Side-chain preferences of a nanobody against a ribonuclease P protein

A helical phenylalanine, ringed by hydrophobic side chains from a nanobody, marked the modelled binding site on the ribonuclease P protein component from Fibrobacteraceae. Beside it lay a largely nonpolar strand surface bordered by lysines and arginines. All structures and binding effects described here were computed, and none was observed in an experiment.

Target sequence: MASLKFYRLRSPSQFRQISVHGKFVRSPSLTMKWIKSPDSLCRFCFVVKKKNGNAVYRNRCRRILRPFFFEASSQMKEPVWAMIFVNENHEDMTPEKLRESANKLLSKMEKSFL

Starting nanobody sequence: DVQLVESGGGLVQPGGSLRLSCAASGFTDDLLFMGWFRQAPGKEREFIGAIVIHLGIIFYAVSEKGRFTISRDNSKNTLYLQMNSLRPEDTAVYYCAAEELIFTYDGGYEYWGQGTLVTVSS

Structure prediction before any mutation:
Amino acid sequence: MASLKFYRLRSPSQFRQISVHGKFVRSPSLTMKWIKSPDSLCRFCFVVKKKNGNAVYRNRCRRILRPFFFEASSQMKEPVWAMIFVNENHEDMTPEKLRESANKLLSKMEKSFL
Amino acid sequence: DVQLVESGGGLVQPGGSLRLSCAASGFTDDLLFMGWFRQAPGKEREFIGAIVIHLGIIFYAVSEKGRFTISRDNSKNTLYLQMNSLRPEDTAVYYCAAEELIFTYDGGYEYWGQGTLVTVSS
């Protein structure tokens, strides 16, 4: 737990590569656009829109999603860069529902490695 | 209805400047990327650059540097393309385009404006 590393998508060139090469994967609460990692690191960007909720809610979503995805990335067959978007507003979302959607999202993405 | 409407095209002298605008209606919170393309007569459509809507991060085609600048009106769904030091080879129809989170399309962009003609003539 304490050894999780948080790598981010931050640079214009990273977003350009996702724009050009990325593939979509969807779950009930989350949408992801992703590519195989060109630098052998998992990098994530978590987007929670203002229409999803206030700043407290949006930060809570990120605090749940970031450690979940980086912990899960250590078990993936290949590293990826991914933008992850929350589809639902705060009134419909629980931590358990969010994690369940994230598990489904990762499962769908890993199927495409085959 | 999902609409992108470009404006600001026209005739300009070499070395001149022009600012294009793209007004988006009906879907800005659901967009992933919004950007600019151009197409000269007889040529393939060329990517110029785009913005990541929810992050405000701007990126450009690998070949593009220095002359064109993308910006956005933060309170409205308007994207700008500032073009400086224009040359005759910049003559093209300039298109605004957007990718929504729930769609995929050839090149990743499924919504297109009608285009605005920029002519750079000596």
């Amino acid at each position: 737990m304490a050894s999780l590393k948080f790598y981010r998508l931050r640079s214009p060139s990273q977003f350009r590569q996702i724009s050009v090469h990325g593939k979509f994967v969807r779950s009930p609460s989350l949408t992801m656009k992703w590519i195989k990692s060109p630098d052998s690191l998992c990098r994530f960007c978590f987007v929670v829109k203002k229409k999803n909720g206030n700043a407290v809610y949006r930060n809570r979503c990120r605090r749940i999603l970031r450690p979940f995805f980086f912990e899960a990335s250590s078990q993936m067959k290949e590293p990826v860069w991914a933008m992850i978007f929350v589809n639902e507003n705060h009134e419909d979302m629980t931590p358990e529902k969010l994690r369940e959607s994230a598990n489904k999202l990762l499962s769908k993405m890993e199927k495409s490695f085959l | 209805d999902v609409q992108l409407v470009e404006s600001g095209g026209g005739l300009v002298q070499p070395g001149g400047s022009l600012r294009l605008s793209c007004a988006a209606s009906g879907f800005t919170d659901d967009l992933l990327f919004m950007g600019w393309f151009r197409q000269a007569p007889g040529k393939e459509r060329e990517f110029i650059g785009a913005i990541v809507i929810h992050l405000g991060i701007i990126f450009y085609a690998v070949s593009e540097k220095g002359r064109f600048t993308i910006s956005r009106d933060n309170s409205k769904n308007t994207l700008y393309l500032q073009m400086n030091s224009l040359r005759p080879e910049d003559t093209a129809v300039y298109y605004c385009a957007a990718e929504e989170l729930i769609f995929t399309y050839d090149g990743g962009y499924e919504y297109w404006g009608q285009g605005t003609l920029v002519t750079v003539s000596s």

Residues were numbered sequentially along each chain, not by an antibody scheme. In the starting design, Val52, Leu55, Ile57 and Phe59 of the binder's CDR2 surrounded that phenylalanine, target Phe15. In CDR1, Leu32 lay on target Phe24, Met83 and Phe85, while Asp30 formed salt bridges with target Lys49 and Lys51. CDR3 paired Glu99 with target Lys33 and made backbone hydrogen bonds to target Arg26. Each step applied an edit to the working design, meaning the best variant up to that point.

Step 1. Versus the starting design, Y109F was predicted to bind far worse. Tyr109, in the binder's CDR3, had only grazed Ser19 on the target helix, yet without its hydroxyl the nanobody could not be placed reliably on the target. The hydroxyl may have offered the serine a polar partner or helped to hold the loop in shape, although so light a contact hardly explained the size of the loss. Tyr109 was retained.

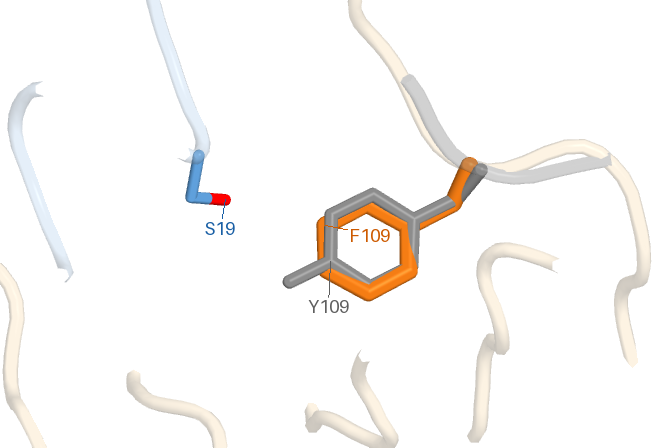
Y109F is shown beside target Ser19, with the old side chain in gray, the new one in orange and the target residue in blue. Throughout, dashed lines are the polar contacts of just the one model drawn; the discussion ignores those that don't recur across predictions.

Step 2. When binding was assessed for the F59I variant, it was predicted to be much weaker than for the working design. Phe59 of CDR2 had spread across target Pro12, Phe15, Arg16 and Ser19, whereas isoleucine yielded no dependable complex. A smaller, branched side chain probably could not cover this helical face as the flat ring did, and the edit was dropped.

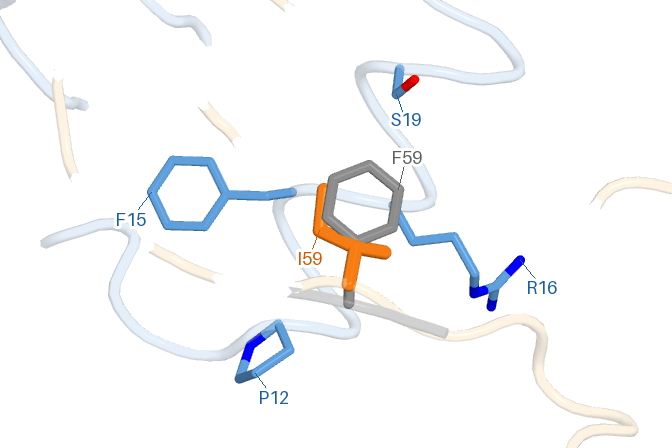
F59I is shown with target Pro12, Phe15, Arg16 and Ser19.

Step 3. F59Y was expected to render the binder far less potent at binding than the working design. Tyrosine preserved the ring that had rested on the target helix around Phe15, but the bound arrangement became uncertain. Aromatic character alone was therefore insufficient, perhaps because the added hydroxyl found neither room nor a hydrogen-bonding partner. Phe59 stayed.

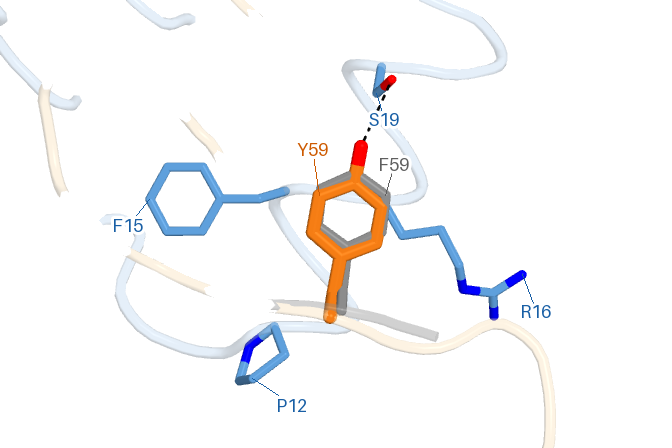
The F59Y edit appears against target Pro12, Phe15, Arg16 and Ser19.

Step 4. The binder was modified through Y105Q, and its predicted affinity rose. Neither the tyrosine nor the glutamine at this CDR3 position touched the target consistently, so the contacts did not explain the gain. A smaller polar side chain may have suited the loop's conformation or its exposure to solvent. Y105Q entered the working design.

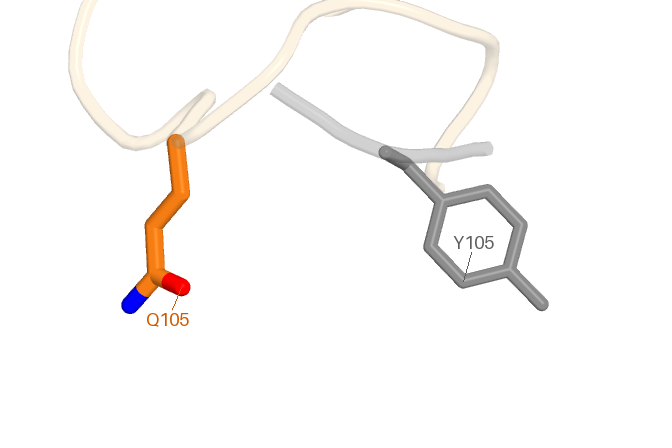
Y105Q is shown with the old binder laid onto the new pose and no target residue near enough to draw.

Step 5. Owing to F59V, the modelled interaction was severely undermined. The binder's Phe59 had covered the target helix from Pro12 to Ser19, and with valine no credible binding mode emerged. Like isoleucine, valine is hydrophobic and branches close to the backbone, so the result again suggested that size and shape mattered here. The edit was discarded.

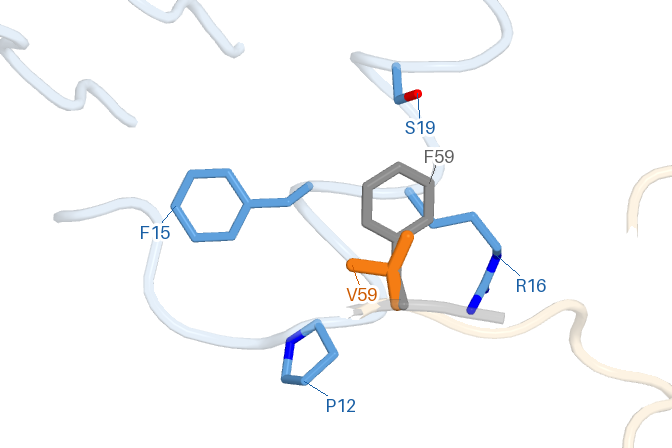
F59V is drawn alongside target Pro12, Phe15, Arg16 and Ser19.

Step 6. Compared with the working design, E99L bound far worse in the prediction. Glu99 of CDR3 had leaned against target Phe24 while forming a salt bridge with target Lys33. Leucine offered nonpolar surface for the ring but nothing for the lysine, and the binder's position was left unresolved. Loss of the polar partner was the likely cause, and Glu99 was kept.

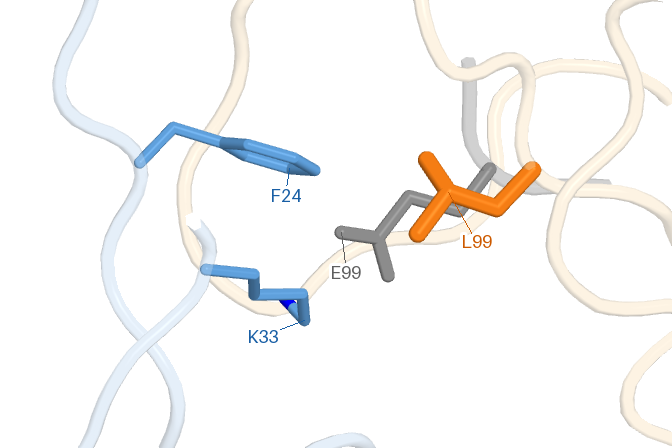
E99L is shown with target Phe24 and Lys33.

Step 7. The V52I variant was computed to bind much less strongly than the working design. Val52 of CDR2 had sat directly against target Phe15, and the slightly larger isoleucine gave no trustworthy pose. The packing around the target ring was presumably too close to admit an extra carbon, even in so conservative an exchange. Valine remained.

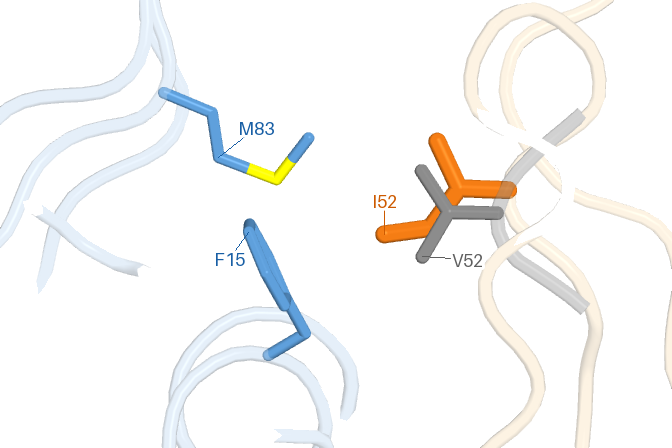
V52I appears next to target Phe15 and Met83.

Step 8. E99Q was predicted to leave the binder less potent at binding than the working design. Glutamine still reached target Lys33, but a hydrogen bond replaced the salt bridge and the packing against target Phe24 disappeared. Taken with the larger loss for leucine, this suggested that a neutral polar group could do part of the carboxylate's work, though not all. The edit was not adopted.

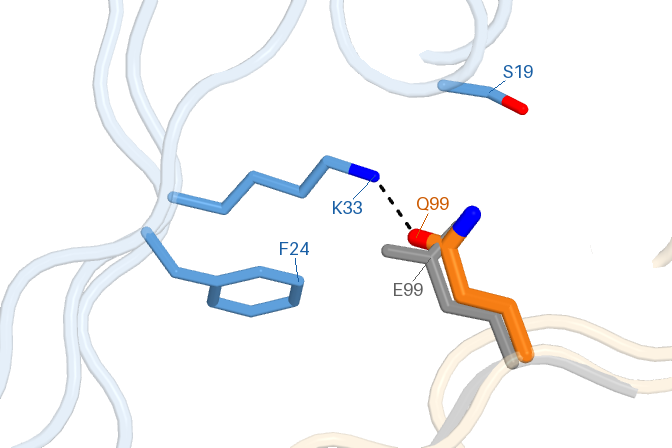
E99Q is drawn with target Ser19, Phe24 and Lys33.

Step 9. With the edit H54E, the binder's computed affinity fell. His54 of CDR2 had rested on target Val47 and Lys49. Glutamate kept those contacts and added a hydrogen bond to the backbone of target Lys50, but it formed no salt bridge, and binder Leu32 lost touch with target Met83. Its length may have carried the charge past the best position for pairing with Lys49. The working design was unchanged.

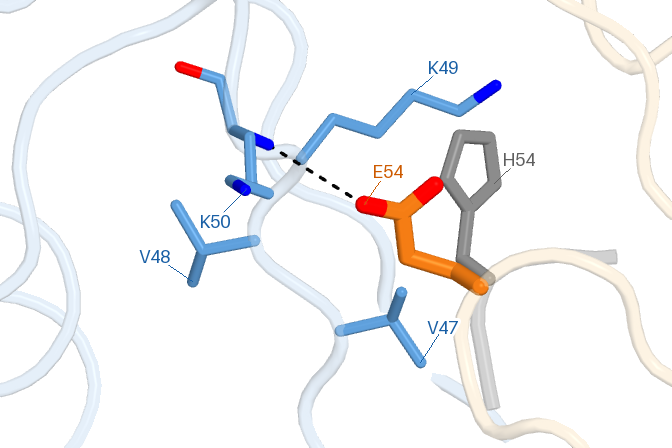
H54E is shown beside target Val47, Val48, Lys49 and Lys50.

Step 10. Under F103D, the predicted interaction was essentially undisturbed. Phe103 of CDR3 had only brushed target Arg26, while aspartate settled against it without forming a salt bridge. Since such different side chains performed about equally, this position appeared to contribute little. The working design kept Phe103.

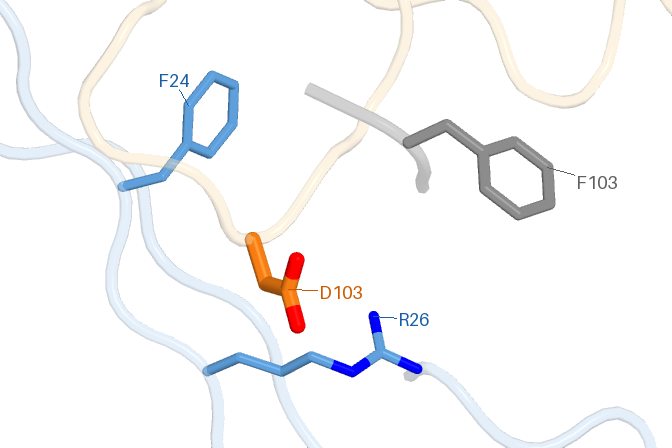
F103D is shown near target Phe24 and Arg26, with the old binder laid onto the new pose.

Step 11. Versus the working design, I102R was predicted to bind better. By this stage Ile102 of CDR3 made only glancing contact with target Arg26, and arginine did the same, so no new contact accounted for the improvement. A charged side chain may simply have been more at ease than a hydrophobic one at the rim of the interface. I102R was carried forward with Y105Q.

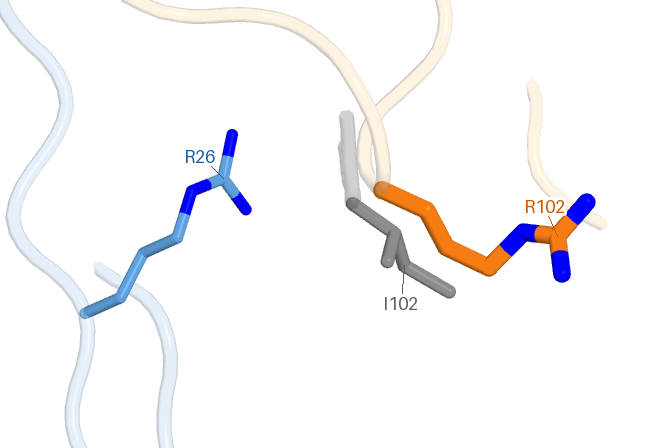
I102R appears beside target Arg26.

Step 12. In modelled binding, the L55V variant was about as strong as the working design. Leu55 of CDR2 had packed against target Phe15, Cys45 and Val47, whereas the shorter valine merely skimmed Phe15, Cys45 and Met83. Binder Ile57 meanwhile gained contact with target Arg10, which may have offset the looser fit. With no advantage to the edit, Leu55 stayed.

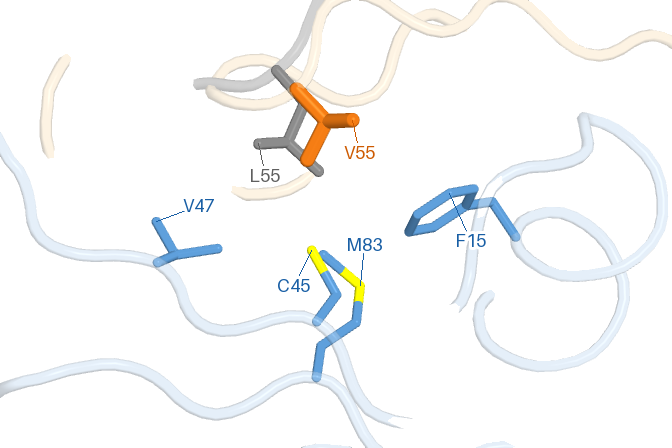
L55V is drawn among target Phe15, Cys45, Val47 and Met83.

Step 13. H54D was expected to make the binder more potent at binding than the working design. Aspartate preserved the histidine's packing against target Val47 and Lys49 and added a salt bridge to that lysine. Binder Asp30 gave up its own bridge to Lys49, but binder Asp29 and Leu31 gained backbone hydrogen bonds to it, and binder Asp106 met target Lys23. Being a carbon shorter than glutamate, aspartate probably held its charge where the lysine could engage CDR1 and CDR2 together. H54D joined the working design.

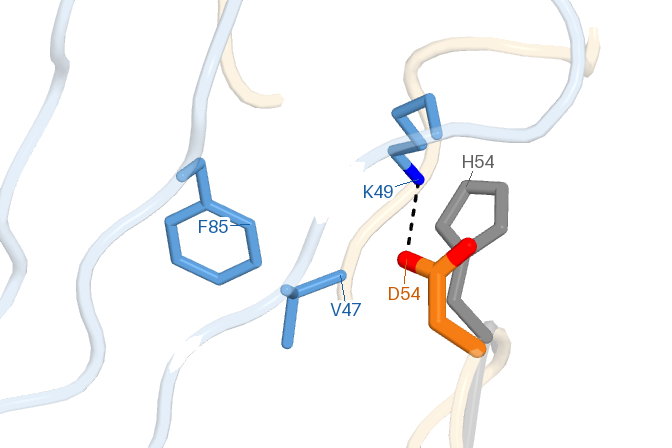
H54D is shown with target Val47, Lys49 and Phe85.

Step 14. When the binder was modified through F59E, its predicted affinity fell sharply. Glutamate might in principle have paired with target Arg16, but no reliable complex was obtained. The edit removed the ring that had also covered target Pro12, Phe15 and Ser19, and a flexible, charged side chain was presumably a poor substitute on that surface. Phe59 was retained.

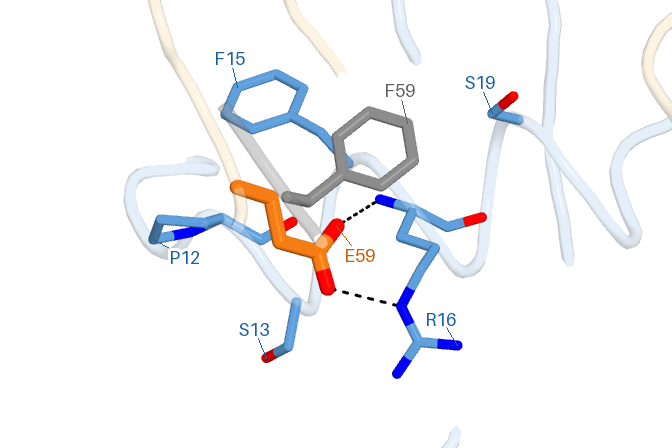
F59E appears with target Pro12, Ser13, Phe15, Arg16 and Ser19.

Step 15. Due to L32D, the computed interaction was weakened. Leu32 of CDR1 had lain on target Phe24 and Phe85, and aspartate kept Phe85 while trading Phe24 for a salt bridge with target Lys49. Nearby, binder Phe33 gained target Met83, and binder Leu101 exchanged target Thr31 for Phe24 and Lys33. The backbone bond from binder Asp29 to Lys49 was lost, as was the contact of binder Asp106 with target Lys23. The new charge pair apparently did not repay the disturbance to this aromatic patch, and the edit was rejected.

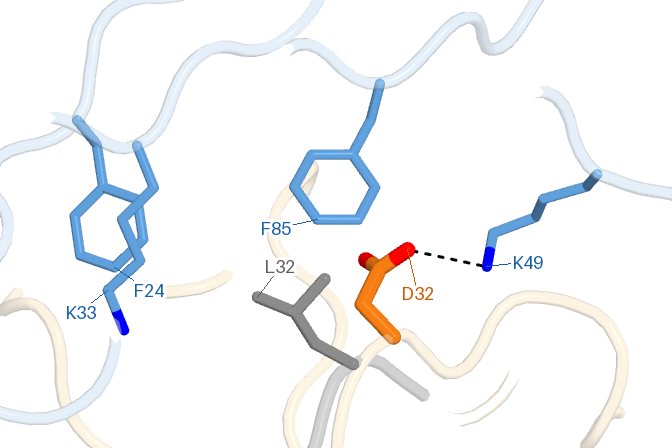
L32D is drawn with target Phe24, Lys33, Lys49 and Phe85.

Step 16. Relative to the working design, L101K bound worse in the model. Lysine at this CDR3 position kept the backbone hydrogen bond to target Arg26 and the packing against Phe85, but it lost Thr31 and brought a positive charge close to target Lys49. Hydrogen bonds from the backbone of binder Leu31 to Lys49 and from binder Asp106 to the backbone of target Phe24 also vanished, although binder Leu55 regained target Val47. Repulsion between the lysines was a plausible cause, and Leu101 stayed.

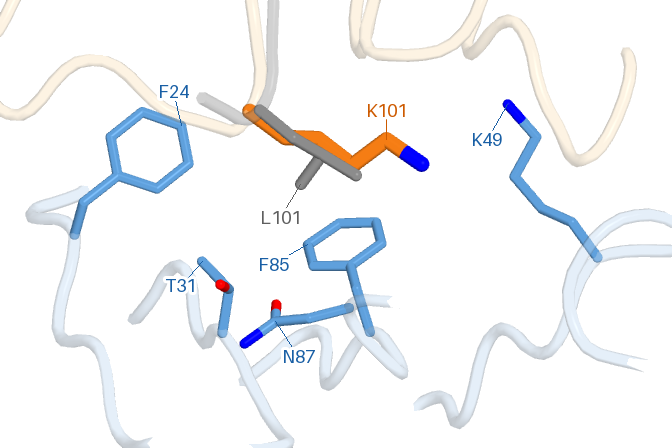
L101K is shown among target Phe24, Thr31, Lys49, Phe85 and Asn87.

Step 17. The E100S variant was predicted to bind more strongly than the working design. Neither side chain at this CDR3 position made lasting contact with the target, and the only change at the interface was that binder Leu101 parted from target Thr31. The contacts thus left the gain unexplained, though a small neutral residue between binder Glu99 and Leu101 may have eased the loop's conformation. E100S was kept.

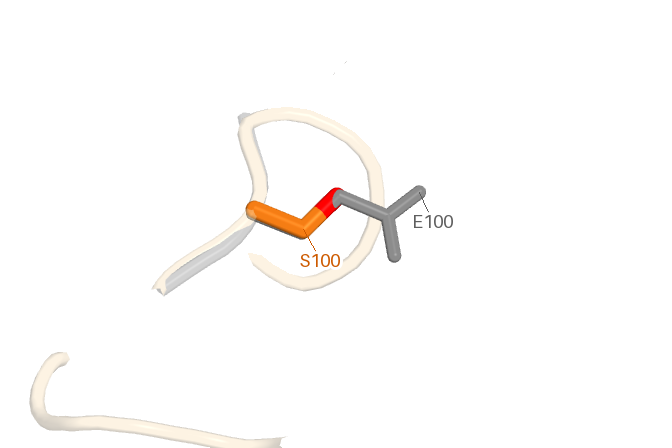
E100S is shown with no target residue close enough to be drawn.

Step 18. D54T was expected to render the binder less potent at binding than the working design. Threonine still rested against target Val47 and Lys49, but the salt bridge was gone, along with the backbone hydrogen bond from binder Leu31 to that lysine. Because threonine is similar in size to aspartate, the loss pointed to a well-placed negative charge as the useful feature. Asp54 was retained.

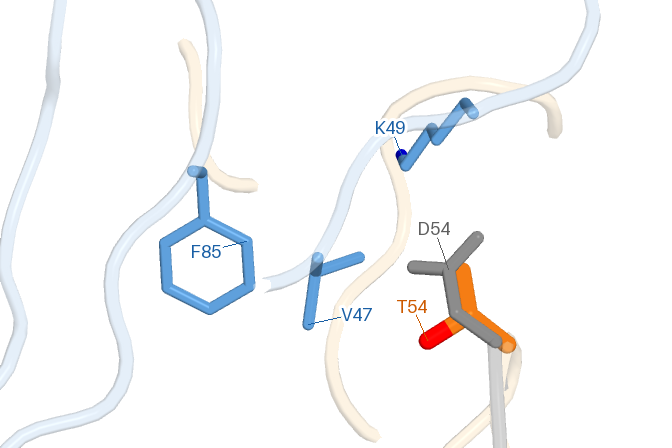
D54T appears beside target Val47, Lys49 and Phe85.

The best design overall was that of step 17, which combined H54D, E100S, I102R and Y105Q. It was predicted to bind far better than the starting nanobody, and its interface was modelled with confidence.

Final nanobody sequence: DVQLVESGGGLVQPGGSLRLSCAASGFTDDLLFMGWFRQAPGKEREFIGAIVIDLGIIFYAVSEKGRFTISRDNSKNTLYLQMNSLRPEDTAVYYCAAESLRFTQDGGYEYWGQGTLVTVSS

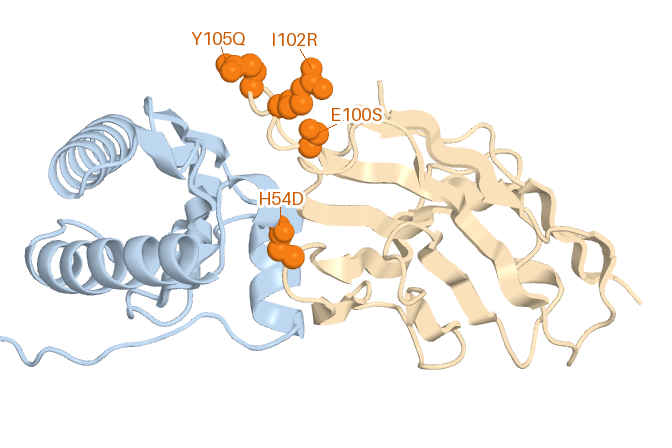
The whole final complex is shown with the target in pale blue, the binder in pale orange and the side chains that differ from the start as orange spheres.

Taken together, the predictions favored a close nonpolar fit around target Phe15. Binder position 59 called for phenylalanine, with isoleucine, valine, tyrosine and glutamate all far worse, and position 52 preferred valine to the larger isoleucine, whereas position 55 accepted leucine or valine. Binder Tyr109 needed its hydroxyl, consistent with its hydrogen bond to target Ser19 in the final model. Over the strand surface around target Phe24 and Phe85, leucines at binder positions 32 and 101 were preferred to the charged residues tried.

The target's lysines were best met by acids of suitable reach, with binder Glu99 facing Lys33 and binder Asp54 facing Lys49. At CDR3 positions with little or no target contact, the predictions favored Ser100, Arg102 and Gln105, for reasons the interface did not reveal. They argued against reshaping the side chains at positions 52 and 59, neutralizing either paired acid, trading hydrophobic packing for a salt bridge, and placing positive charge beside target Lys49.